Fitting a Helical Minibinder to Dynein Assembly Factor 5

A binder for a helical surface that mixes oily and charged side chains has to solve two chemical problems at once. It must cover the nonpolar groups closely enough to exclude water, and it must leave the charged groups either solvated or paired. The target here, a sequence from the dynein assembly factor 5, axonemal-like protein of Paramuricea clavata, presents such a surface. Nothing is measured in the laboratory: all structures and outcomes are computational predictions.

Target sequence: MAADLSCSEKETLSNILQGIQRDINCLSEDNKSTRKRAIEKISKELIKKKPPLNSGVLQECLESIIKPVLKIFSDPSEKCRELSIQIVLDASSYVQDMSAFLPYIIPTCVQRLGQQEIIETCEELRLLLLELLIALVEVCREKMVMYIDDLVKILQKTIADPFHHVKKVRC

Starting binder sequence: SRREREARFVRKIAKLMRLLIEFVIESGSPRKREEIRAFIAEMAEAARRNRDDPRFARQIRTAIRRGEEVLDAAD

A model of the two together, with the target as the first chain:
Amino acid sequence: MAADLSCSEKETLSNILQGIQRDINCLSEDNKSTRKRAIEKISKELIKKKPPLNSGVLQECLESIIKPVLKIFSDPSEKCRELSIQIVLDASSYVQDMSAFLPYIIPTCVQRLGQQEIIETCEELRLLLLELLIALVEVCREKMVMYIDDLVKILQKTIADPFHHVKKVRC
Amino acid sequence: SRREREARFVRKIAKLMRLLIEFVIESGSPRKREEIRAFIAEMAEAARRNRDDPRFARQIRTAIRRGEEVLDAAD
């Protein structure tokens, strides 16, 4: 299905990937406004496009960008974290096979929500990550069974201190 | 508001728990069923730790009851 893209769809895919390559590279920049703008441009090209991308084209795009986007889940900027989580959440409804990304997404969520200490200190982002996990279960169905231990661990940690506020970190 | 965030949090936890229970029941794994029951026990502990916020604690206990009903119906 995704591998059977038409010639027109392959051209669309190539143009999109070429057009966002700079933005992908900007995801590692020191300046948070640069990273934020890069995430916003990626979201615009992949998620907010009108008409919407074909699900197979979106699948191939996400395959190319999933790792750098998931790395931004731990970005020091709360807004960058929010935007990156939102891209993955929004894509989950439209990609051809979301289960292909579970081996990358689930470990990332365990790192953000399933640790001994509170890692994601923003309450709204903890809720957004839970919404992502719910979407993954609803879309991926039985493919989530192999991740049940990880999901239970995440739930255990998030219920322990649901509204913990971050203590200020002194530089 | 805080009450709205608490309600949203408990609803998302309860929904994820319910979905996981459905998959665990279909899988037929007693070990995975025990893991879900262990999580439910931890929710009960969370309700006890939050007894000074009775509305929030009650929301947690309601979610526990609904999860136990689904598990017990499958037994």

The binder has 75 residues in three helices, so every residue numbered above 75 belongs to the target. Its first helix lays Phe9, Ile13, Leu16 and Leu19 along a nonpolar strip that includes the target's Leu130, Ile134, Val137 and Leu155, while its second runs past Ile148, Gln156 and Ile159. Each candidate carries substitutions in the binder and is compared with the reference, the best design so far.

K32G removes a second-helix lysine that rests against the target's Ile148. The variant is predicted to perform better than the reference. Gly32 makes no lasting contact, and the binder's Phe23 loses Val145, so the contacts do not explain the gain. K32G is carried forward.

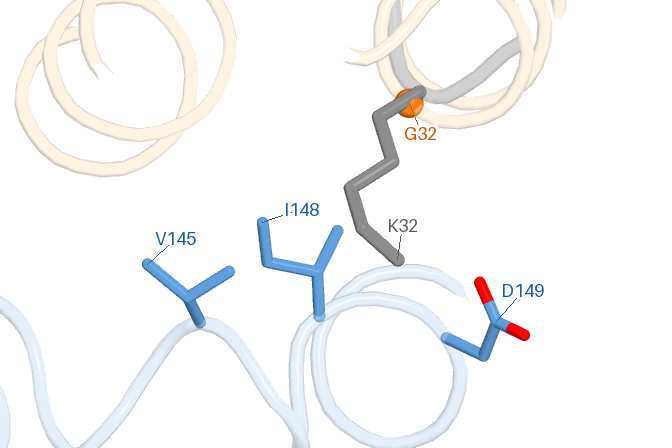
K32G near the target's Val145, Ile148 and Asp149, with the old side chain in gray, the new in orange and target residues in blue. These views use one predicted model apiece and draw its polar contacts as dashes; a bond that most other predictions lack is treated as absent in the text.

F9Y/K15L/I36Y changes Phe9, nestled among Leu127, Leu130, Thr158, Ile159, Pro162 and Phe163; Lys15, which lies on Ile134 and pairs with Glu138; and Ile36, which grazes Val152. The combination is expected to weaken binding greatly. No reliable placement of the binder emerges, leaving no contacts to interpret. A hydroxyl in oily surroundings and the loss of a positive charge are both plausible costs.

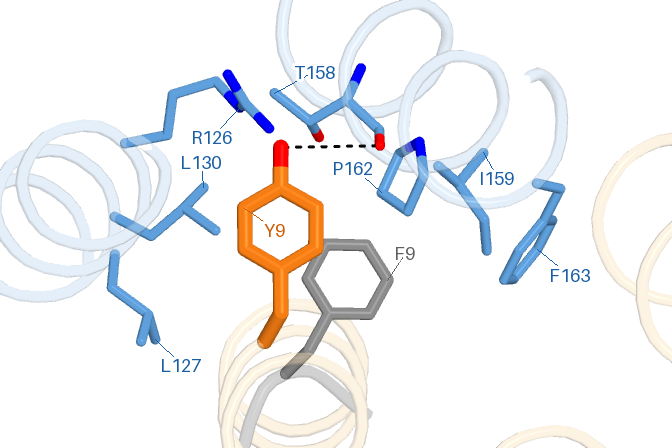
F9Y with the target's Leu127, Leu130, Ile159 and Phe163.

R49E/E68R reverses the charges of Arg49, which brushes Ala160, and Glu68, which lies off the interface. On this prediction, the pair would make binding much weaker. Glu49 forms a salt bridge with Lys168, Arg68 finds no partner, and the binder's Ala46 leaves Ile159. The contacts give no clear cause, but a new salt bridge evidently does not guarantee improvement.

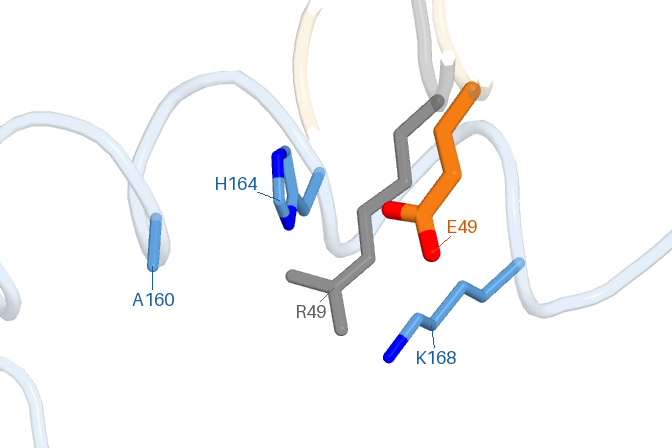
R49E with the target's Ala160, His164 and Lys168.

F9M/L19Y replaces the Phe9 ring in its nonpolar hollow and enlarges Leu19, which sits on Val137. The variant is predicted to perform far worse than the reference. Tyr19 reaches Ile134 and hydrogen-bonds to Glu138, but Met9 touches only Arg126, Leu127 and Thr158. A flexible chain probably fills this hollow less well than a flat ring, although either substitution could be responsible.

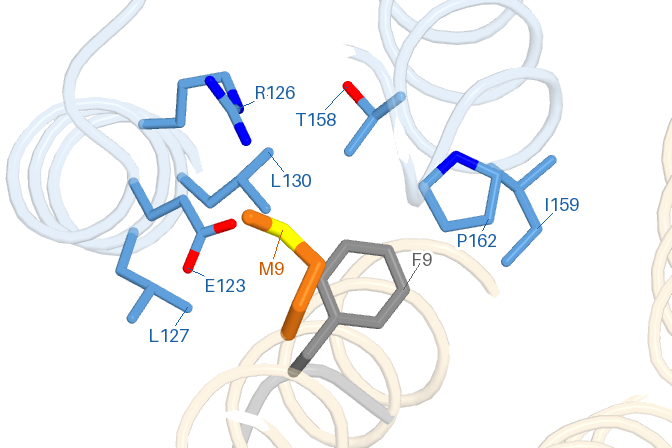
F9M with the target's Arg126, Leu127, Leu130 and Thr158.

L19Q/A46F makes the residue over Val137 polar and enlarges Ala46, which contacts Ile159. These substitutions are expected to weaken binding sharply. Gln19 keeps Val137 and hydrogen-bonds to Glu138, while Phe46 spreads across Ile159, Ala160 and Phe163. The added contacts do not account for the loss; the cost of stripping water from an amide beside a valine may contribute.

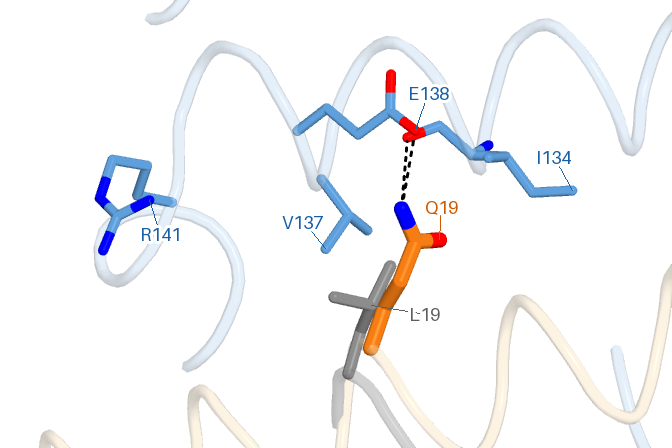
L19Q with the target's Ile134, Val137, Glu138 and Arg141.

L19M/F39W alters Leu19, again on Val137, and Phe39, which covers Leu155, Gln156 and Ile159 from the second helix. On this prediction, binding would be much weaker. Met19 extends to Ile134 and Glu138, but Trp39 only skims Gln156, and the binder's Ala46 and Phe56 lose Ile159 and Phe163. The indole may be too large to settle where the phenyl ring lay.

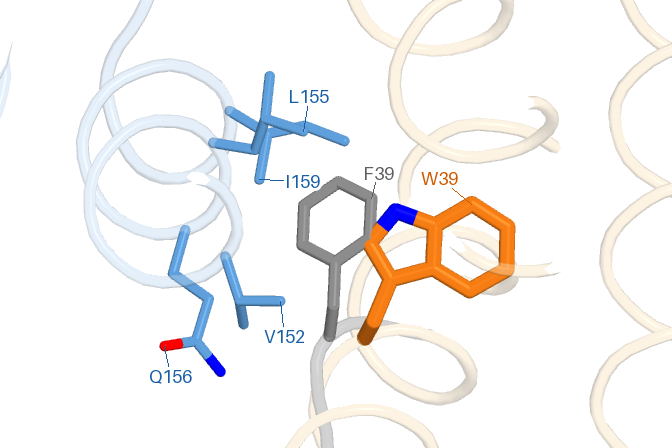
F39W with the target's Val152, Leu155, Gln156 and Ile159.

L16D/A38V changes Leu16, set among Leu133, Ile134 and Leu155, and Ala38, at the fringe of Gln156. The variant is predicted to perform far worse than the reference. The binder shifts, Asp16 retains only Ile134, and the salt bridges from Arg5 to Glu123 and Arg8 to Glu124 break. Val38 remains peripheral, so the likelier cause is a carboxylate in the middle of the nonpolar strip, where nothing compensates for its lost water.

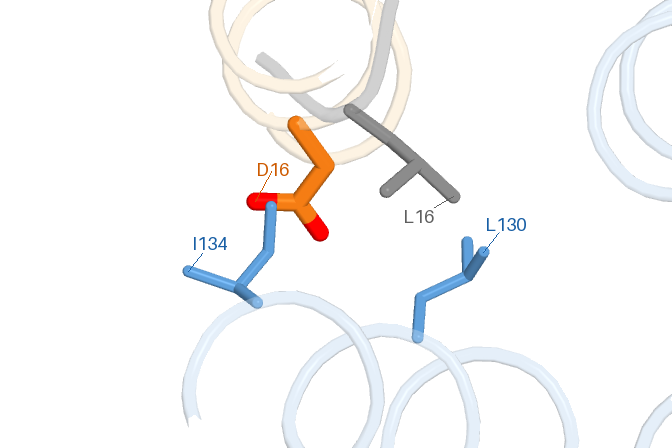
L16D with the target's Leu130 and Ile134, the old binder overlaid on the new pose.

R5W/F39Q replaces Arg5, which pairs with Glu123 and touches Glu124, and Phe39, over Leu155, Gln156 and Ile159. The pair is expected to weaken binding greatly. Trp5 hydrogen-bonds to the backbone of Glu123 and meets Leu127 and Pro162, while Gln39 contacts Val152 and Leu155. The binder's Leu19 and Phe23 both lose Val137. A polar amide probably makes a poor cover for the two aliphatic residues beneath it.

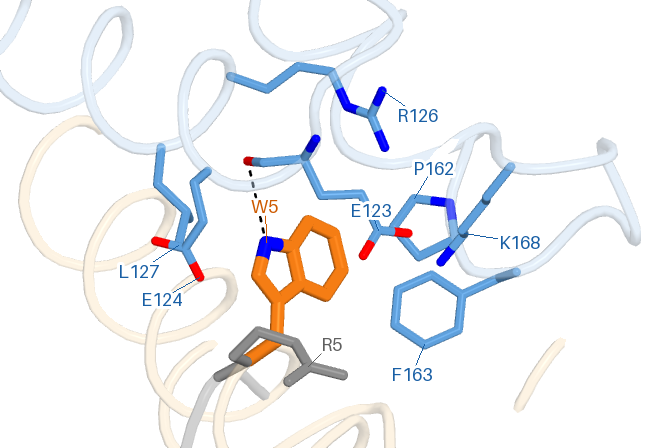
R5W with the target's Glu123, Glu124, Leu127 and Pro162.

R5I/E42M removes two charges: Arg5, the partner of Glu123, and Glu42, which leans on Gln156. On this prediction, the substitutions would make binding much weaker. Ile5 and Met42 still touch Glu123 and Gln156 respectively, but the salt bridge is gone, and the binder's Phe39 and Ala46 both lose Ile159. Poorer seating of the second helix may be the cause.

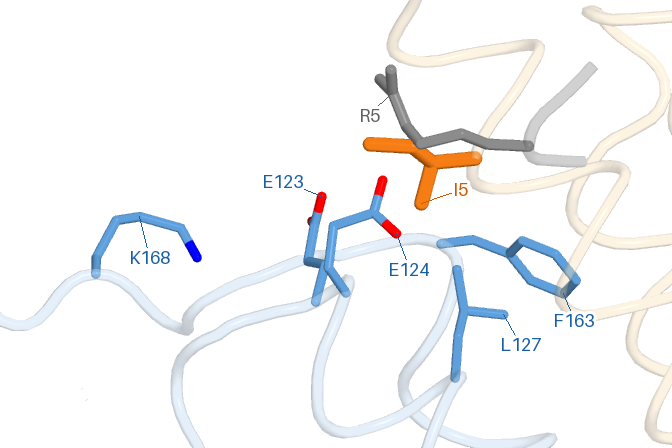
R5I with the target's Glu123, Glu124 and Leu127.

F23V/E35R shrinks Phe23, which lies on Val137 and Arg141, and reverses the charge of Glu35, which touches Val152 close to the acidic Asp149. The variant is predicted to perform better than the reference. Val23 keeps both neighbors and adds Val145, while Arg35 forms a salt bridge with Asp149 and stretches over Ile148 and Val152. Turning repulsion into attraction is a likely source of the gain, though the two effects are not separated. Both substitutions join K32G in the reference.

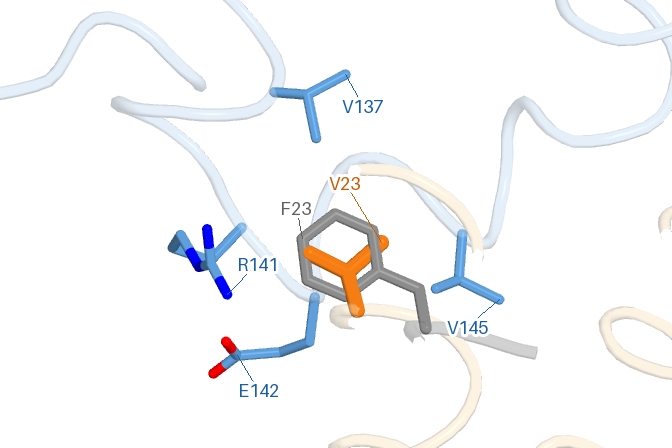
F23V with the target's Val137, Arg141, Glu142 and Val145.

E26F/R31K changes two salt-bridging residues: Glu26, paired with Arg141, and Arg31, paired with Asp149. The combination is expected to weaken binding severely. Neither new residue holds a contact, and the binder moves, taking Leu19 and Leu20 off Val137. The two ion pairs may help locate this end of the binder, and lysine, despite its charge, does not take over the arginine's role here.

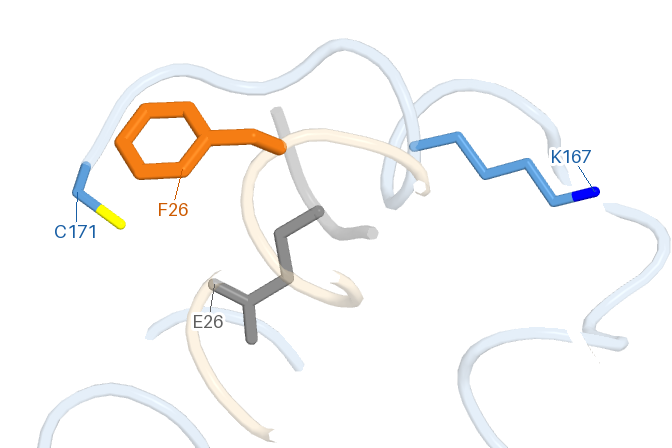
E26F with the target's Lys167 and Cys171, the old binder overlaid on the new pose.

L16I/S27A/F39L alters Leu16, among Leu133, Ile134 and Leu155; Ser27, just within reach of Glu142 and Val145; and Phe39, over Leu155, Gln156 and Ile159. On this prediction, binding would be stronger. Ile16 adds Leu130, Ala27 stays marginal, and Leu39 keeps Leu155 and Gln156 as the binder's Met43 takes up Ile159. Its Lys12 also pairs with Glu131. Leucine may let the second helix settle better, and alanine generally favors helix formation. All three substitutions enter the reference.

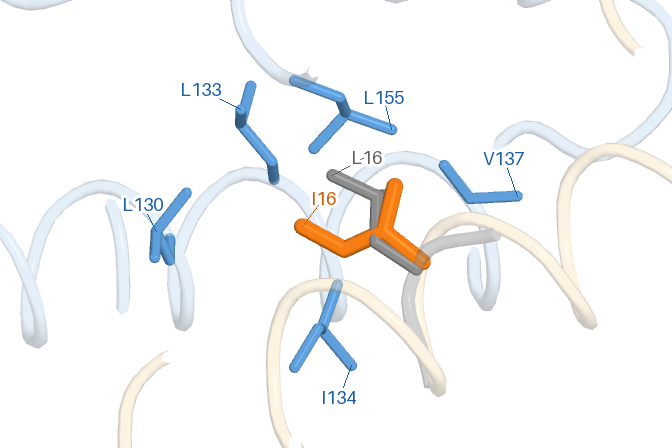
L16I with the target's Leu130, Leu133, Ile134 and Leu155.

F9Y/I13V/L20I changes three first-helix residues: Phe9, in the hollow around Leu127 and Leu130; Ile13, on Leu155, Thr158 and Ile159; and Leu20, on Val137, Ile148 and Leu151. The variant is predicted to perform worse than the reference. Tyr9 hydrogen-bonds to Arg126 and the backbone of Glu123 but gives up Thr158 and Phe163. Val13 loses Ile159, and Ile20 keeps only Leu151. The new hydrogen bonds apparently fail to repay the lost nonpolar coverage.

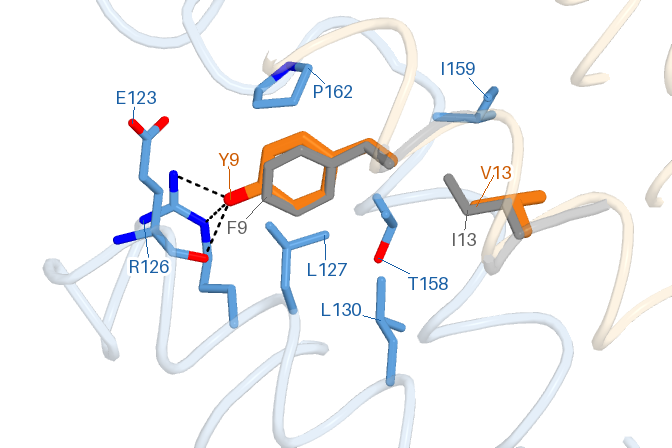
F9Y and I13V with the target's Glu123, Arg126, Leu130, Thr158 and Ile159.

R2K/L19F/N50D changes Arg2 and Asn50, neither in regular contact with the target, and Leu19, which now spans Ile134, Val137 and Glu138. The set is expected to weaken binding. The binder adopts a different pose in which none of the new residues engages the target. Position 19 is the natural suspect, since every candidate replacing its leucine has fallen behind, although always with other substitutions present.

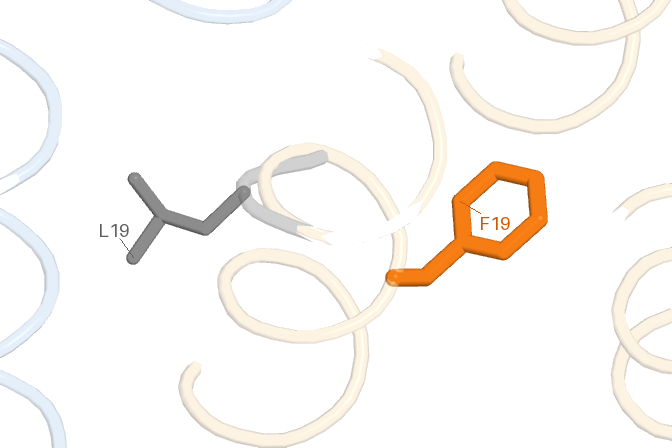
L19F with the old binder overlaid on the new pose and no target residue near enough to draw.

R5L/R8M/V23L replaces Arg5, paired with Glu123; Arg8, paired with Glu124 and touching Leu127; and Val23, on Val137 and Arg141. On this prediction, binding would be about the same. Leu5 contacts Glu123 and Phe163, Met8 keeps Leu127, and Leu23 retains only Arg141. The two arginine salt bridges thus appear dispensable, perhaps because they are exposed to water, and the earlier losses with R5W and R5I cannot simply be blamed on removing that charge. The reference is unchanged.

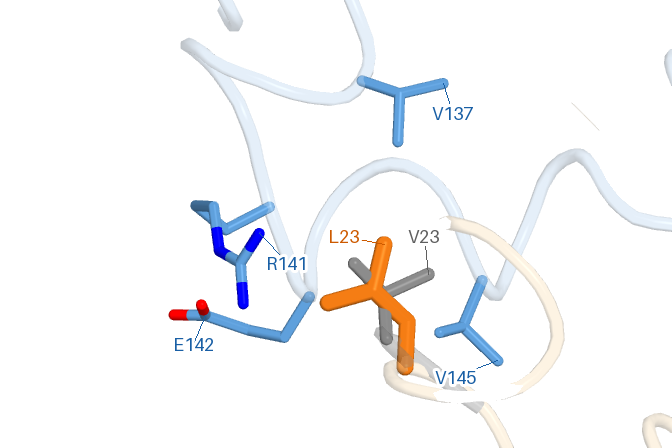
V23L with the target's Val137, Arg141, Glu142 and Val145.

V10A/K15D/L39V alters Val10, at the edge of Ile159; Lys15, on Ile134 and paired with Glu138; and Leu39, on Leu155 and Gln156. The variant is predicted to perform worse than the reference. Ala10 loses touch with the target, Asp15 keeps Ile134 without the salt bridge, and Val39 trades Gln156 for Val152. An acid near Glu138 is a likely liability, and the binder's Phe9, Lys12 and Ile13 also lose contacts.

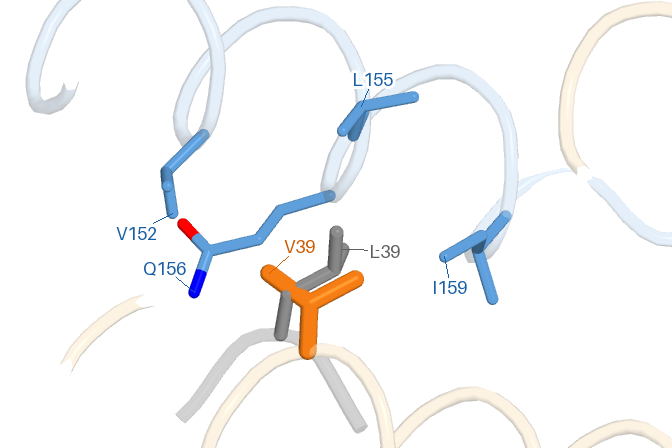
L39V with the target's Val152, Leu155, Gln156 and Ile159.

I16L restores the original residue where Ile16 meets Leu130, Leu133, Ile134 and Leu155. It is expected to leave binding essentially as it is. Leu16 loses Leu130 but keeps the rest, so either isomer seems to serve. The earlier gain from L16I/S27A/F39L therefore probably owes more to S27A, F39L or both. The reference keeps Ile16.

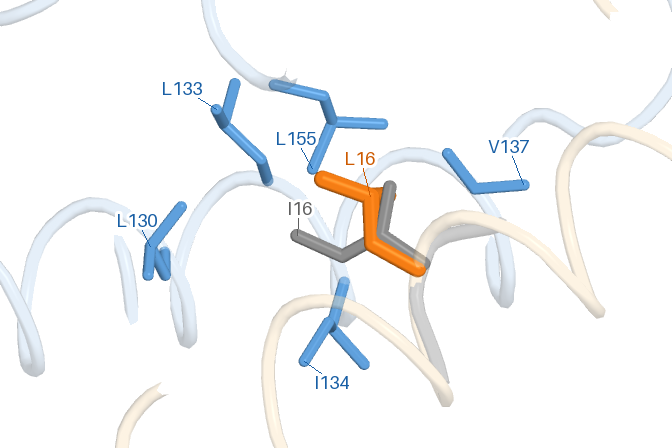
I16L with the target's Leu130, Leu133, Ile134 and Leu155.

The best design overall carries L16I/F23V/S27A/K32G/E35R/F39L. It is predicted to bind far better than the starting design, and its interface is modelled with confidence.

Final binder sequence: SRREREARFVRKIAKIMRLLIEVVIEAGSPRGRERIRALIAEMAEAARRNRDDPRFARQIRTAIRRGEEVLDAAD

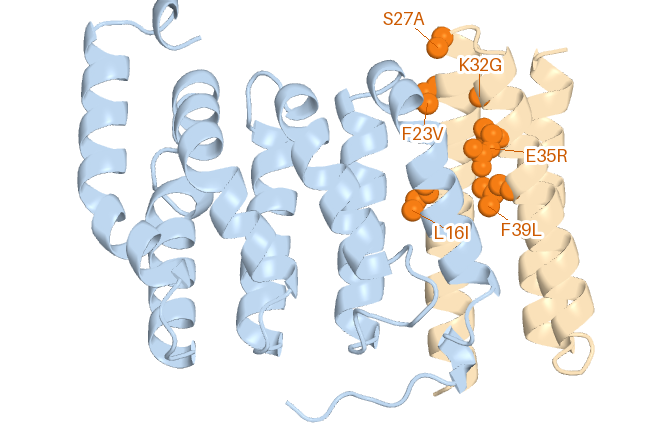
The whole final complex, with the target in pale blue, the binder in pale orange and side chains that differ from the start as orange spheres.

For this target, the predictions favor a continuous nonpolar face on the binder's first helix: phenylalanine at 9 against Leu127, Leu130 and Phe163, isoleucine at 13 against Leu155 and Ile159, leucine or isoleucine at 16 against Leu133 and Ile134, and leucines at 19 and 20 around Val137. Moderate aliphatic side chains suit positions 23 and 39, and glycine is preferred to lysine at 32. Around this core they favor complementary charges, with Lys15 facing Glu138, Glu26 facing Arg141, and Arg31 and Arg35 facing Asp149, while the arginines at 5 and 8 appear replaceable.

They disfavor an acid in the nonpolar strip or beside the target's carboxylates, polar groups at 9, 19 or 39, and larger rings at 19 or 39. Most of these preferences are inferred from substitutions made together. Across the candidates, an extra hydrogen bond or salt bridge seldom makes up for disturbed nonpolar packing.